Researcher: An arginine sits on a strand at the edge of this site, beside a helix with both greasy and charged side chains. The target is a sensor histidine kinase from Weissella cibaria, possibly just one domain of it, and the binder is a nanobody.

Target sequence: MQNLHDSVTQDLIAIKLKLELLDRQFNVPPATQQSIAALLDFTQHSVDKARQQISDMKTDVAKTSYHSVDIISDIVERFVLEYQISINTAIDDVSLSHHLGVNLSSILNELLTNVVRHANSPSAVVLFKRSAYGYDLSVIDFGVGMTVTSPKDGHYGMQGVLDRVKGLNGRITINTDANEGTTVSISLPKGVFE

Starting nanobody: QVQLVESGGGLVQAGGSLRLSCAASGRTSSIKSMGWFRQAQGKEREFVATILLSISLTYYTNSVKGRFTISRDDATNTVYLQMNSLKPEDTAIYYCAALVGEESGISIYEDDYNYWGQGTQVTVSS

Predicted complex (target, then binder):
């Protein structure tokens, strides 16, 4: 089951990449561009859903708490390998429940996807640090800044992040400016940690 | 200082629509996000919708998703709440709020908002 889900996720990522090439390398009519954009959104959603299901399966098999260092490091390493981006990390270790581990993984995946999709930045920083009120996750890039260039590219990813942050009783801050990069910070209260 | 003035409230039948407006004046360049909250009689004030002005990112409470739309007009420093398919449970005083600060954030928590309007009544009859 694990290998089949990994294979399906890899195939979905490959389909997404081929759709992006079609969208960028050919002079397609506007109606066809809209159809490709819709397929890209749907494919990305399917990738996120498949990644969530794989994460849920791993948690069920282990039946143990996750550690923040392991979850965050694994995600960062995958992005470094897939996208040739340099990511510096500073990660305070804490034991995570299954629920928190799934949500944190989904949030970080989406934030790093936004970096590689929009930033045109050779590097990023991921911070997960203890605070007086709980823990803060920050994803920092040094790219062109977050802009609303198209609803199809940004809105679905950030809506999922916002829904998860609300469900964790957290707060989100987004600092972005043209050519100054973007910082997305999520503050999670102590009560959601064991 | 920031001043917020709501308008557009009123009485409407269930299934109807209303558009609320919130005009901001004063030091409006300091505003990072704007939101709508509502308070039904005898209840605590609750979050409805917010917009992060820098990138026009919006967020809604679940009970209004798909029916309400928050939007902005940069030229007039005005934020709107288009309320469609109104239900009697939407009856409340609607407040516009502005978040001012060093950090550009979205918040569902009323304590994070610095400035508030006087409120406008929305009444939805069955």
């Amino acid at each position: 089951m694990q290998n089949l889900h990994d294979s399906v996720t890899q195939d979905l990522i490959a389909i997404k990449l081929k759709l992006e090439l079609l969208d960028r390398q050919f002079n397609v009519p506007p109606a066809t561009q809209q159809s490709i954009a819709a397929l890209l959104d749907f494919t990305q959603h399917s990738v996120d859903k498949a990644r969530q299901q794989i994460s849920d399966m791993k948690t069920d098999v282990a039946k143990t708490s996750y550690h923040s260092v392991d979850i965050i490091s694994d995600i960062v390493e995958r992005f470094v390998l897939e996208y040739q981006i340099s990511i510096n990390t500073a990660i305070d270790d804490v034991s995570l429940s299954h629920h928190l581990g799934v949500n944190l993984s989904s949030i970080l995946n989406e934030l790093l996807t936004n970096v590689v999709r929009h930033a045109n930045s050779p590097s990023a920083v991921v911070l997960f640090k203890r605070s007086a009120y709980g823990y803060d996750l920050s994803v920092i890039d040094f790219g062109v800044g977050m802009t609303v260039t198209s609803p199809k590219d940004g809105h679905y990813g950030m809506q999922g992040v916002l829904d998860r942050v609300k469900g964790l009783n957290g707060r989100i801050t987004i600092n972005t400016d043209a050519n100054e990069g973007t910082t997305v910070s999520i503050s999670l209260p102590k009560g959601v940690f064991e | 200082q920031v001043q917020l003035v709501e308008s557009g409230g009123g009485l409407v039948q269930a299934g109807g629509s209303l558009r609320l407006s919130c005009a901001a004046s004063g030091r409006t360049s300091s505003i990072k996000s704007m939101g709508w909250f509502r308070q039904a009689q005898g209840k605590e004030r609750e979050f409805v919708a917010t917009i992060l002005l820098s990138i026009s990112l919006t967020y809604y409470t679940n009970s209004v998703k798909g029916r309400f739309t928050i939007s902005r007009d940069d030229a007039t420093n005005t934020v709107y709440l288009q309320m469609n398919s109104l239900k009697p449970e939407d009856t409340a005083i609607y407040y516009c709020a502005a978040l001012v600060g060093e950090e550009s954030g979205i918040s569902i928590y009323e304590d994070d908002y610095n400035y508030w309007g006087q409120g406008t009544q929305v009444t939805v009859s069955s």

How does the nanobody meet that arginine?

Modeller: Every structure and change in binding here is predicted, not measured. Numbering runs sequentially along each chain, without an antibody scheme. The arginine is the target's R171, and the binder's CDR3 lies along its strand. CDR2 covers the neighbouring target helix, from M158 to K166.

Researcher: The first trial is E103T in CDR3, where the glutamate lies against the target's T173 and hydrogen-bonds to it. Is binding diminished in this variant?

Modeller: Yes, it is predicted to be diminished. Threonine only grazes the target's T173 and N175, although the binder's I106 gains contact with I172. The shorter side chain probably lacks the reach, and the starting design remains the running best.

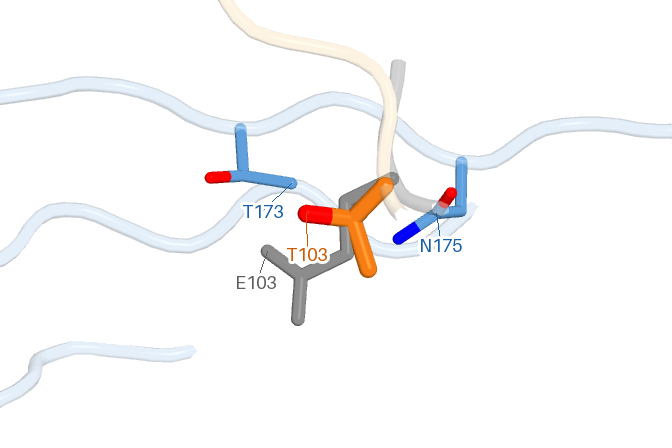
E103T beside target T173 and N175, with the old side chain gray, the new one orange and target residues blue. Each close-up shows one of several predicted models, with close polar atoms joined by dashes; some don't hold up in repeat predictions, and the text doesn't count them.

Researcher: In CDR2, Y59 rests on the target's L162, D163 and K166 and hydrogen-bonds to D163. In CDR3, Y109 leans on R171 and bonds to the G170 backbone. Is binding impaired by Y59W/Y109K?

Modeller: Yes, severely, by prediction. No reliable bound arrangement emerges. Tryptophan lacks the hydroxyl, and lysine puts positive charge near R171, so either swap could be responsible.

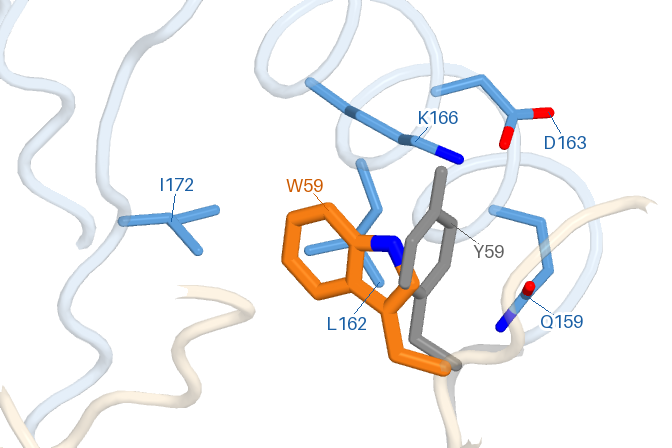
Y59W overlaid on the earlier pose, near target L162, D163 and K166.

Researcher: CDR3's I106 pairs backbone to backbone with the target's I172, and D112 forms a salt bridge with R171. What happens when the binder carries I106Y/D112Y?

Modeller: Binding probably deteriorates sharply. The variant cannot be placed with confidence. Losing the charge pair and crowding the strand with a ring are both plausible causes.

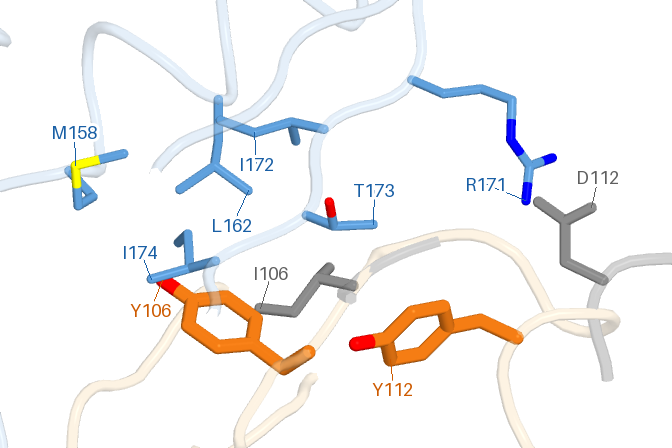
I106Y/D112Y with target L162, R171 and I172.

Researcher: CDR2's L57 nestles against M158 and L162 on the target helix. Is binding diminished with L57Y/I106V, which also alters the residue paired with I172?

Modeller: Yes, the prediction is greatly diminished binding. The pose is uncertain. Tyrosine may be too large for the leucine's place, but the valine could also contribute.

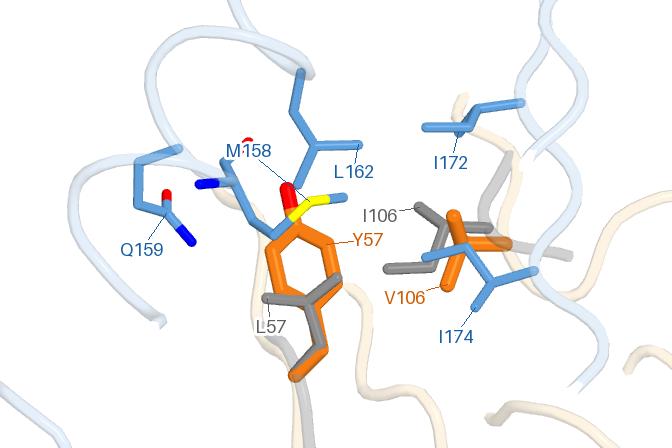
L57Y/I106V overlaid on the earlier pose, near target M158, L162 and I172.

Researcher: At those same helix and strand contacts, is binding impaired by L57D/I106V?

Modeller: Yes, it is predicted to be badly impaired, again without a dependable pose. Burying aspartate against methionine and leucine is usually costly. Both variants contain I106V, though, so neither isolates position 57.

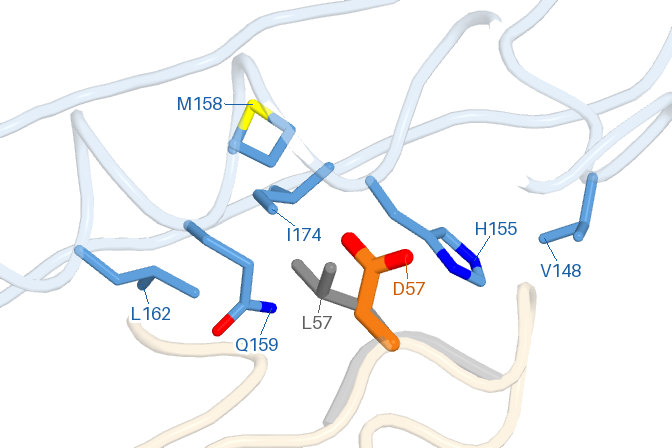
L57D overlaid on the earlier pose, near target M158 and L162.

Researcher: CDR2's S54 only brushes the target's T176. What happens to binding with S54V?

Modeller: It probably improves, and this becomes the running best. Valine lightly touches the target's T147 and T176, while the binder's I106 settles against I172. Such faint contacts don't fully explain the gain; valine may help shape the loop.

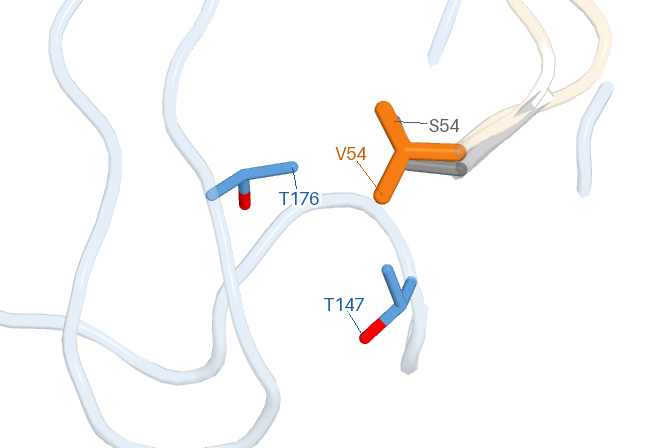
S54V beside target T147 and T176.

Researcher: With V54 carried forward, the binder's Y109 lies against the target's N169 and R171 and bonds to the G170 backbone. Is binding diminished in the Y109D variant?

Modeller: Yes, predicted binding falls steeply. No convincing complex is found. An acid near arginine sounds attractive, but aspartate probably replaces neither the ring's broad surface nor its reach to the backbone. As a lone swap, this points directly at the tyrosine.

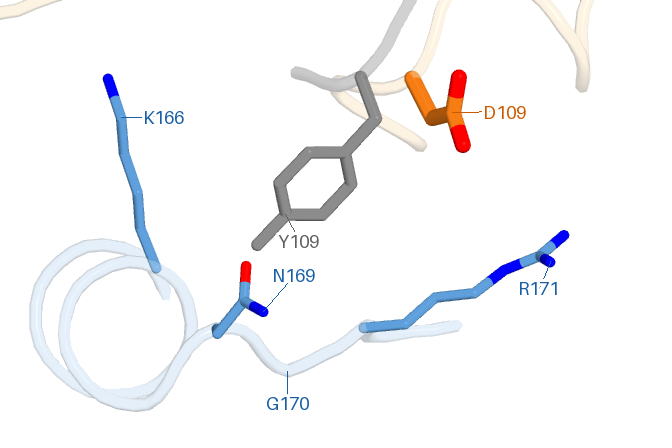
Y109D with target N169, G170 and R171.

Researcher: In CDR3, E103 now simply rests on the target's T173, and I108 on K166. Is binding impaired by E103P/I108S?

Modeller: Yes, heavily, in the prediction. The binding position is left unresolved. Proline may distort the loop, and serine gives up nonpolar contact with the lysine's carbon chain. Their effects can't be separated.

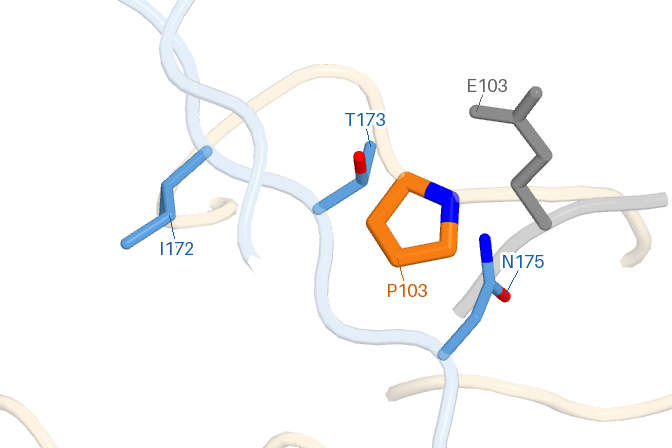
E103P overlaid on the earlier pose, near target T173 and N175.

Researcher: The backbone of CDR3's S104 hydrogen-bonds to the target's I174 backbone and to N175. What happens with S104N?

Modeller: Binding probably stays level, so the running best keeps serine. Asparagine retains the backbone pairing and bonds through its side chain to the I174 backbone and N175. Such bonds may do little more than replace bonds to water.

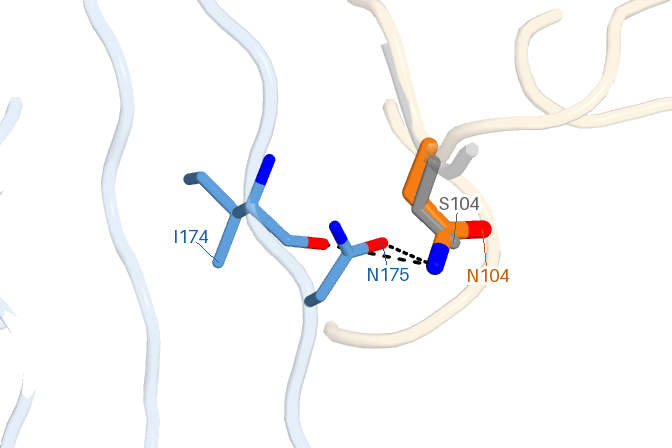
S104N beside target I174 and N175.

Researcher: The binder's Y59 still sits on the target helix, bonded to D163, and D112 still pairs with R171. Is binding diminished with Y59K/D112E?

Modeller: Yes, it is expected to be much diminished. There is no trustworthy pose. Both swaps look reasonable by charge, but lysine loses the ring against L162, and the longer glutamate may misalign the salt bridge. Either could account for it.

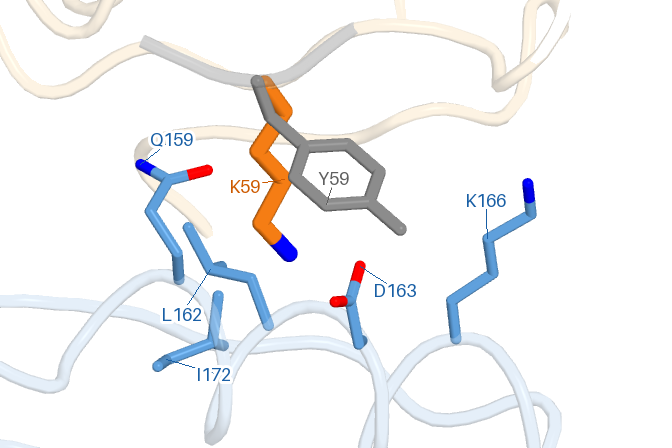
Y59K overlaid on the earlier pose, near target L162, D163 and K166.

Researcher: CDR2's I55 contacts the target's M146, H155 and I174, with a backbone bond to H155, while L57 meets M158 and L162. Is binding impaired by I55Q/L57W?

Modeller: Yes, the predicted loss is large. The nanobody finds no well-defined placement. A polar amide and a bulky ring may each fit poorly in this largely hydrophobic patch.

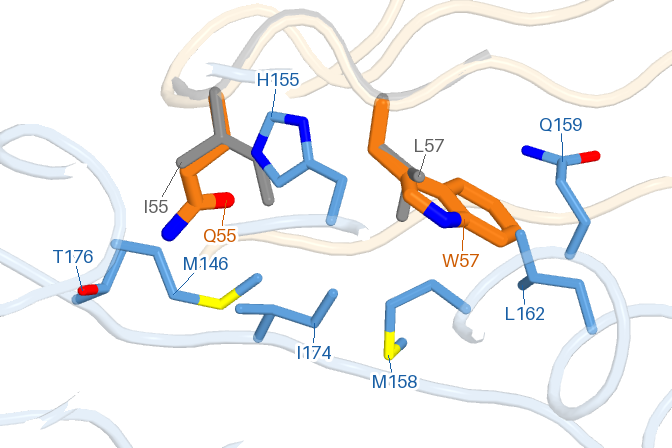
I55Q/L57W overlaid on the earlier pose, near target M146, M158, L162 and I174.

Researcher: CDR3's G105 hardly meets the target's I172 and T173, while I106 touches I172 and pairs with its backbone. What happens with G105T/I106L?

Modeller: Binding probably improves, and both swaps enter the running best. T105 hydrogen-bonds to the target's T173 and L106 keeps both interactions with I172, though the binder's S104 loses its bond to N175. Replacing flexible glycine with a strand-favoring residue may steady the pairing, but leucine could equally deserve credit.

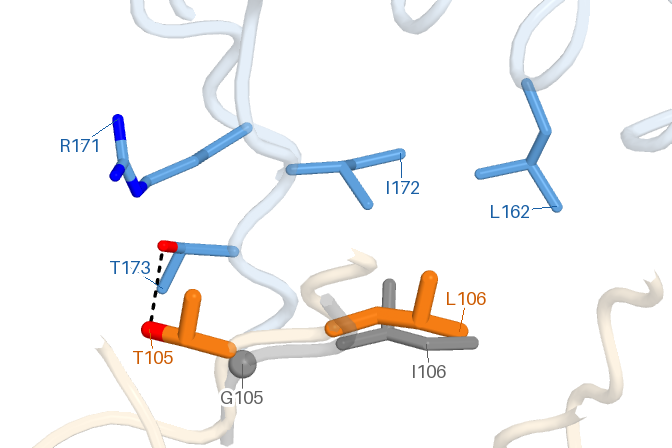
G105T/I106L with target L162, I172 and T173.

Researcher: T105V removes the hydroxyl that bonds to the target's T173. Is binding diminished?

Modeller: No, it is predicted to be essentially undiminished. Valine, similar in shape, rests against T173 instead. That suggests the hydrogen bond is dispensable when a small branched side chain fills the space. The running best keeps threonine.

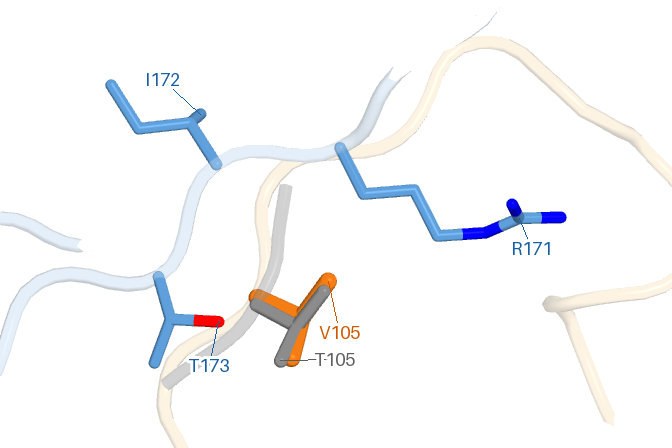
T105V beside target R171, I172 and T173.

Researcher: The binder's I55 now sits among the target's M146, Y156 and I174. Is binding impaired by I55F?

Modeller: Yes, strongly impaired, as modelled. Phenylalanine keeps I174 and reaches V148 but loses M146 and Y156, while the binder's E103 picks up N175. Being hydrophobic seems insufficient here; the flat ring probably fits less well than the branched chain.

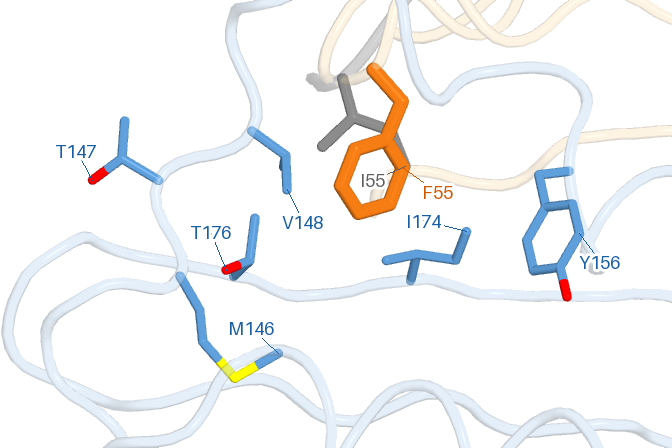
I55F among target M146, V148, Y156 and I174.

Researcher: The binder's S104 pairs with the target's I174 backbone, and I108 leans on K166. What happens with S104N/I108V?

Modeller: Binding probably improves, making this the running best. N104 adds a side-chain bond to the I174 backbone, V108 stays against K166, and the binder's I55 regains contact with H155. Asparagine alone made no clear difference earlier, which hints at valine, but the surrounding loop has since changed.

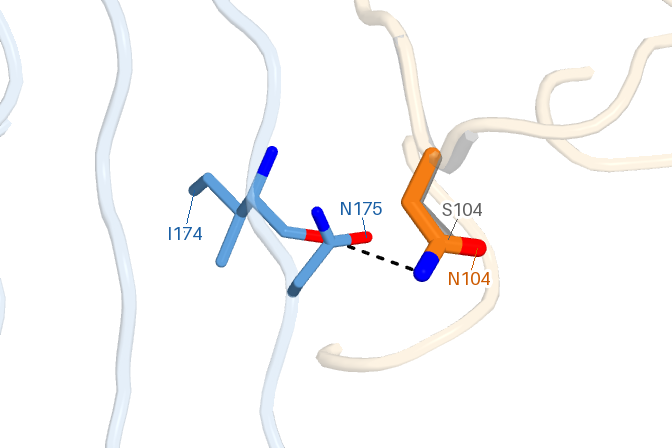
S104N with target I174 and N175.

Researcher: The binder's L57 now touches the target's H155 as well as M158 and L162, and V108 touches K166. Is binding diminished with L57T/V108R?

Modeller: Yes, the computed drop is large. The pose is again unreliable. Threonine may underfill the hydrophobic patch, and arginine may be repelled by K166; this trial can't say which matters more.

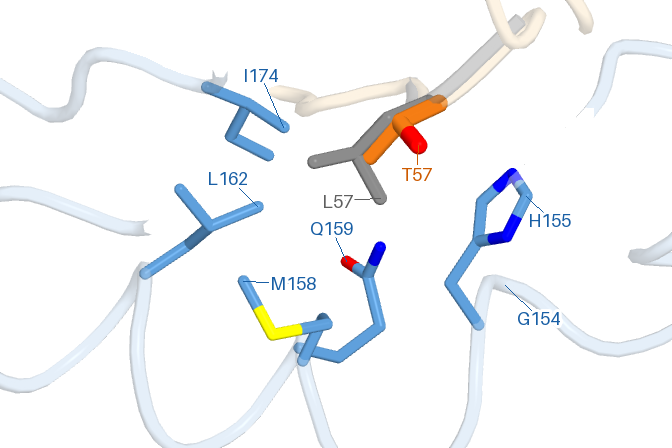
L57T overlaid on the earlier pose, near target H155, M158 and L162.

Researcher: The binder's N104 bonds to the target's I174 backbone through both main chain and side chain. Is binding impaired by the reversal, N104S?

Modeller: No, predicted binding is preserved, and the running best stands. Serine keeps the backbone pairing, and the binder's L106 gains contact with L162. The amide therefore seems optional, and I108V is the likelier source of the earlier gain, although the contacts don't show why the smaller residue helps.

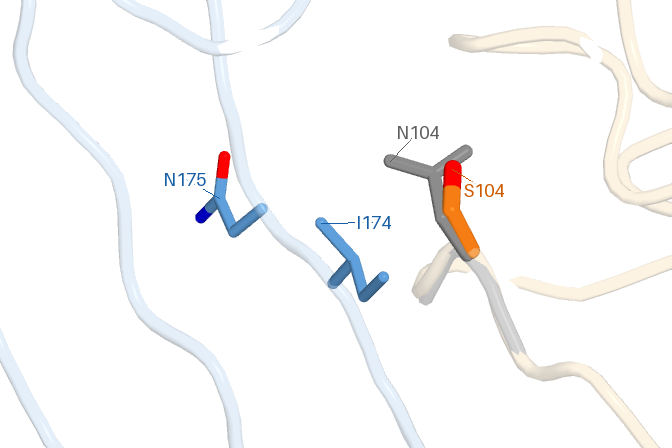
N104S beside target I174 and N175.

Researcher: Which design is best overall?

Modeller: The one carrying S54V/S104N/G105T/I106L/I108V. It is predicted to bind far better than the start, with a confidently modelled interface.

Final sequence: QVQLVESGGGLVQAGGSLRLSCAASGRTSSIKSMGWFRQAQGKEREFVATILLVISLTYYTNSVKGRFTISRDDATNTVYLQMNSLKPEDTAIYYCAALVGEENTLSVYEDDYNYWGQGTQVTVSS

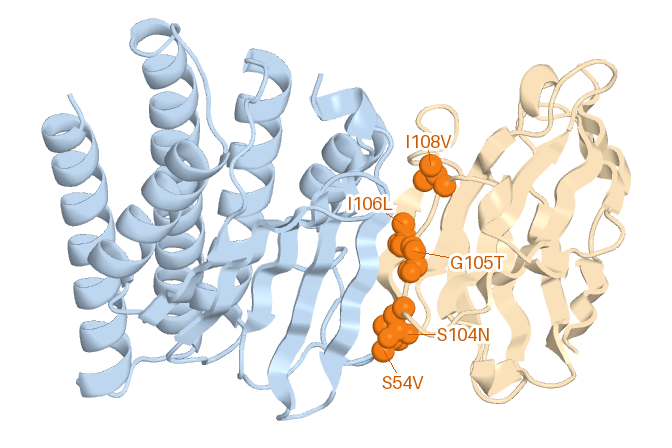
The final complex, with the target pale blue, the binder pale orange and side chains that differ from the start as orange spheres.

Researcher: So what does this target want from a binder?

Modeller: The predictions favor a CDR3 that pairs with the target strand, binder positions 104 and 106 bonding to the backbones of I174 and I172. Serine or asparagine serves at 104, and threonine or valine at 105, alongside leucine at 106. Glutamate does better than threonine at 103, and valine suits 108, against the target's K166. Around R171, they favor tyrosine at 109, with D112 supplying the salt bridge.

In CDR2, they favor valine at 54 and branched aliphatic side chains at 55 and 57, against the target's M146, I174, M158 and L162. The binder's Y59 lies across the helix and shares the target's D163 with framework K65, while the T58 backbone bonds to Q159.

The clearest things to avoid are phenylalanine at 55 and aspartate at 109. Every variant altering 57, 59 or 112 also fares much worse in prediction, but always with a second swap, so keeping those residues is prudent rather than individually established. Overall, the predictions favor modest changes in side-chain shape that preserve the backbone pairing, over added bulk, new charges or extra hydrogen bonds for their own sake.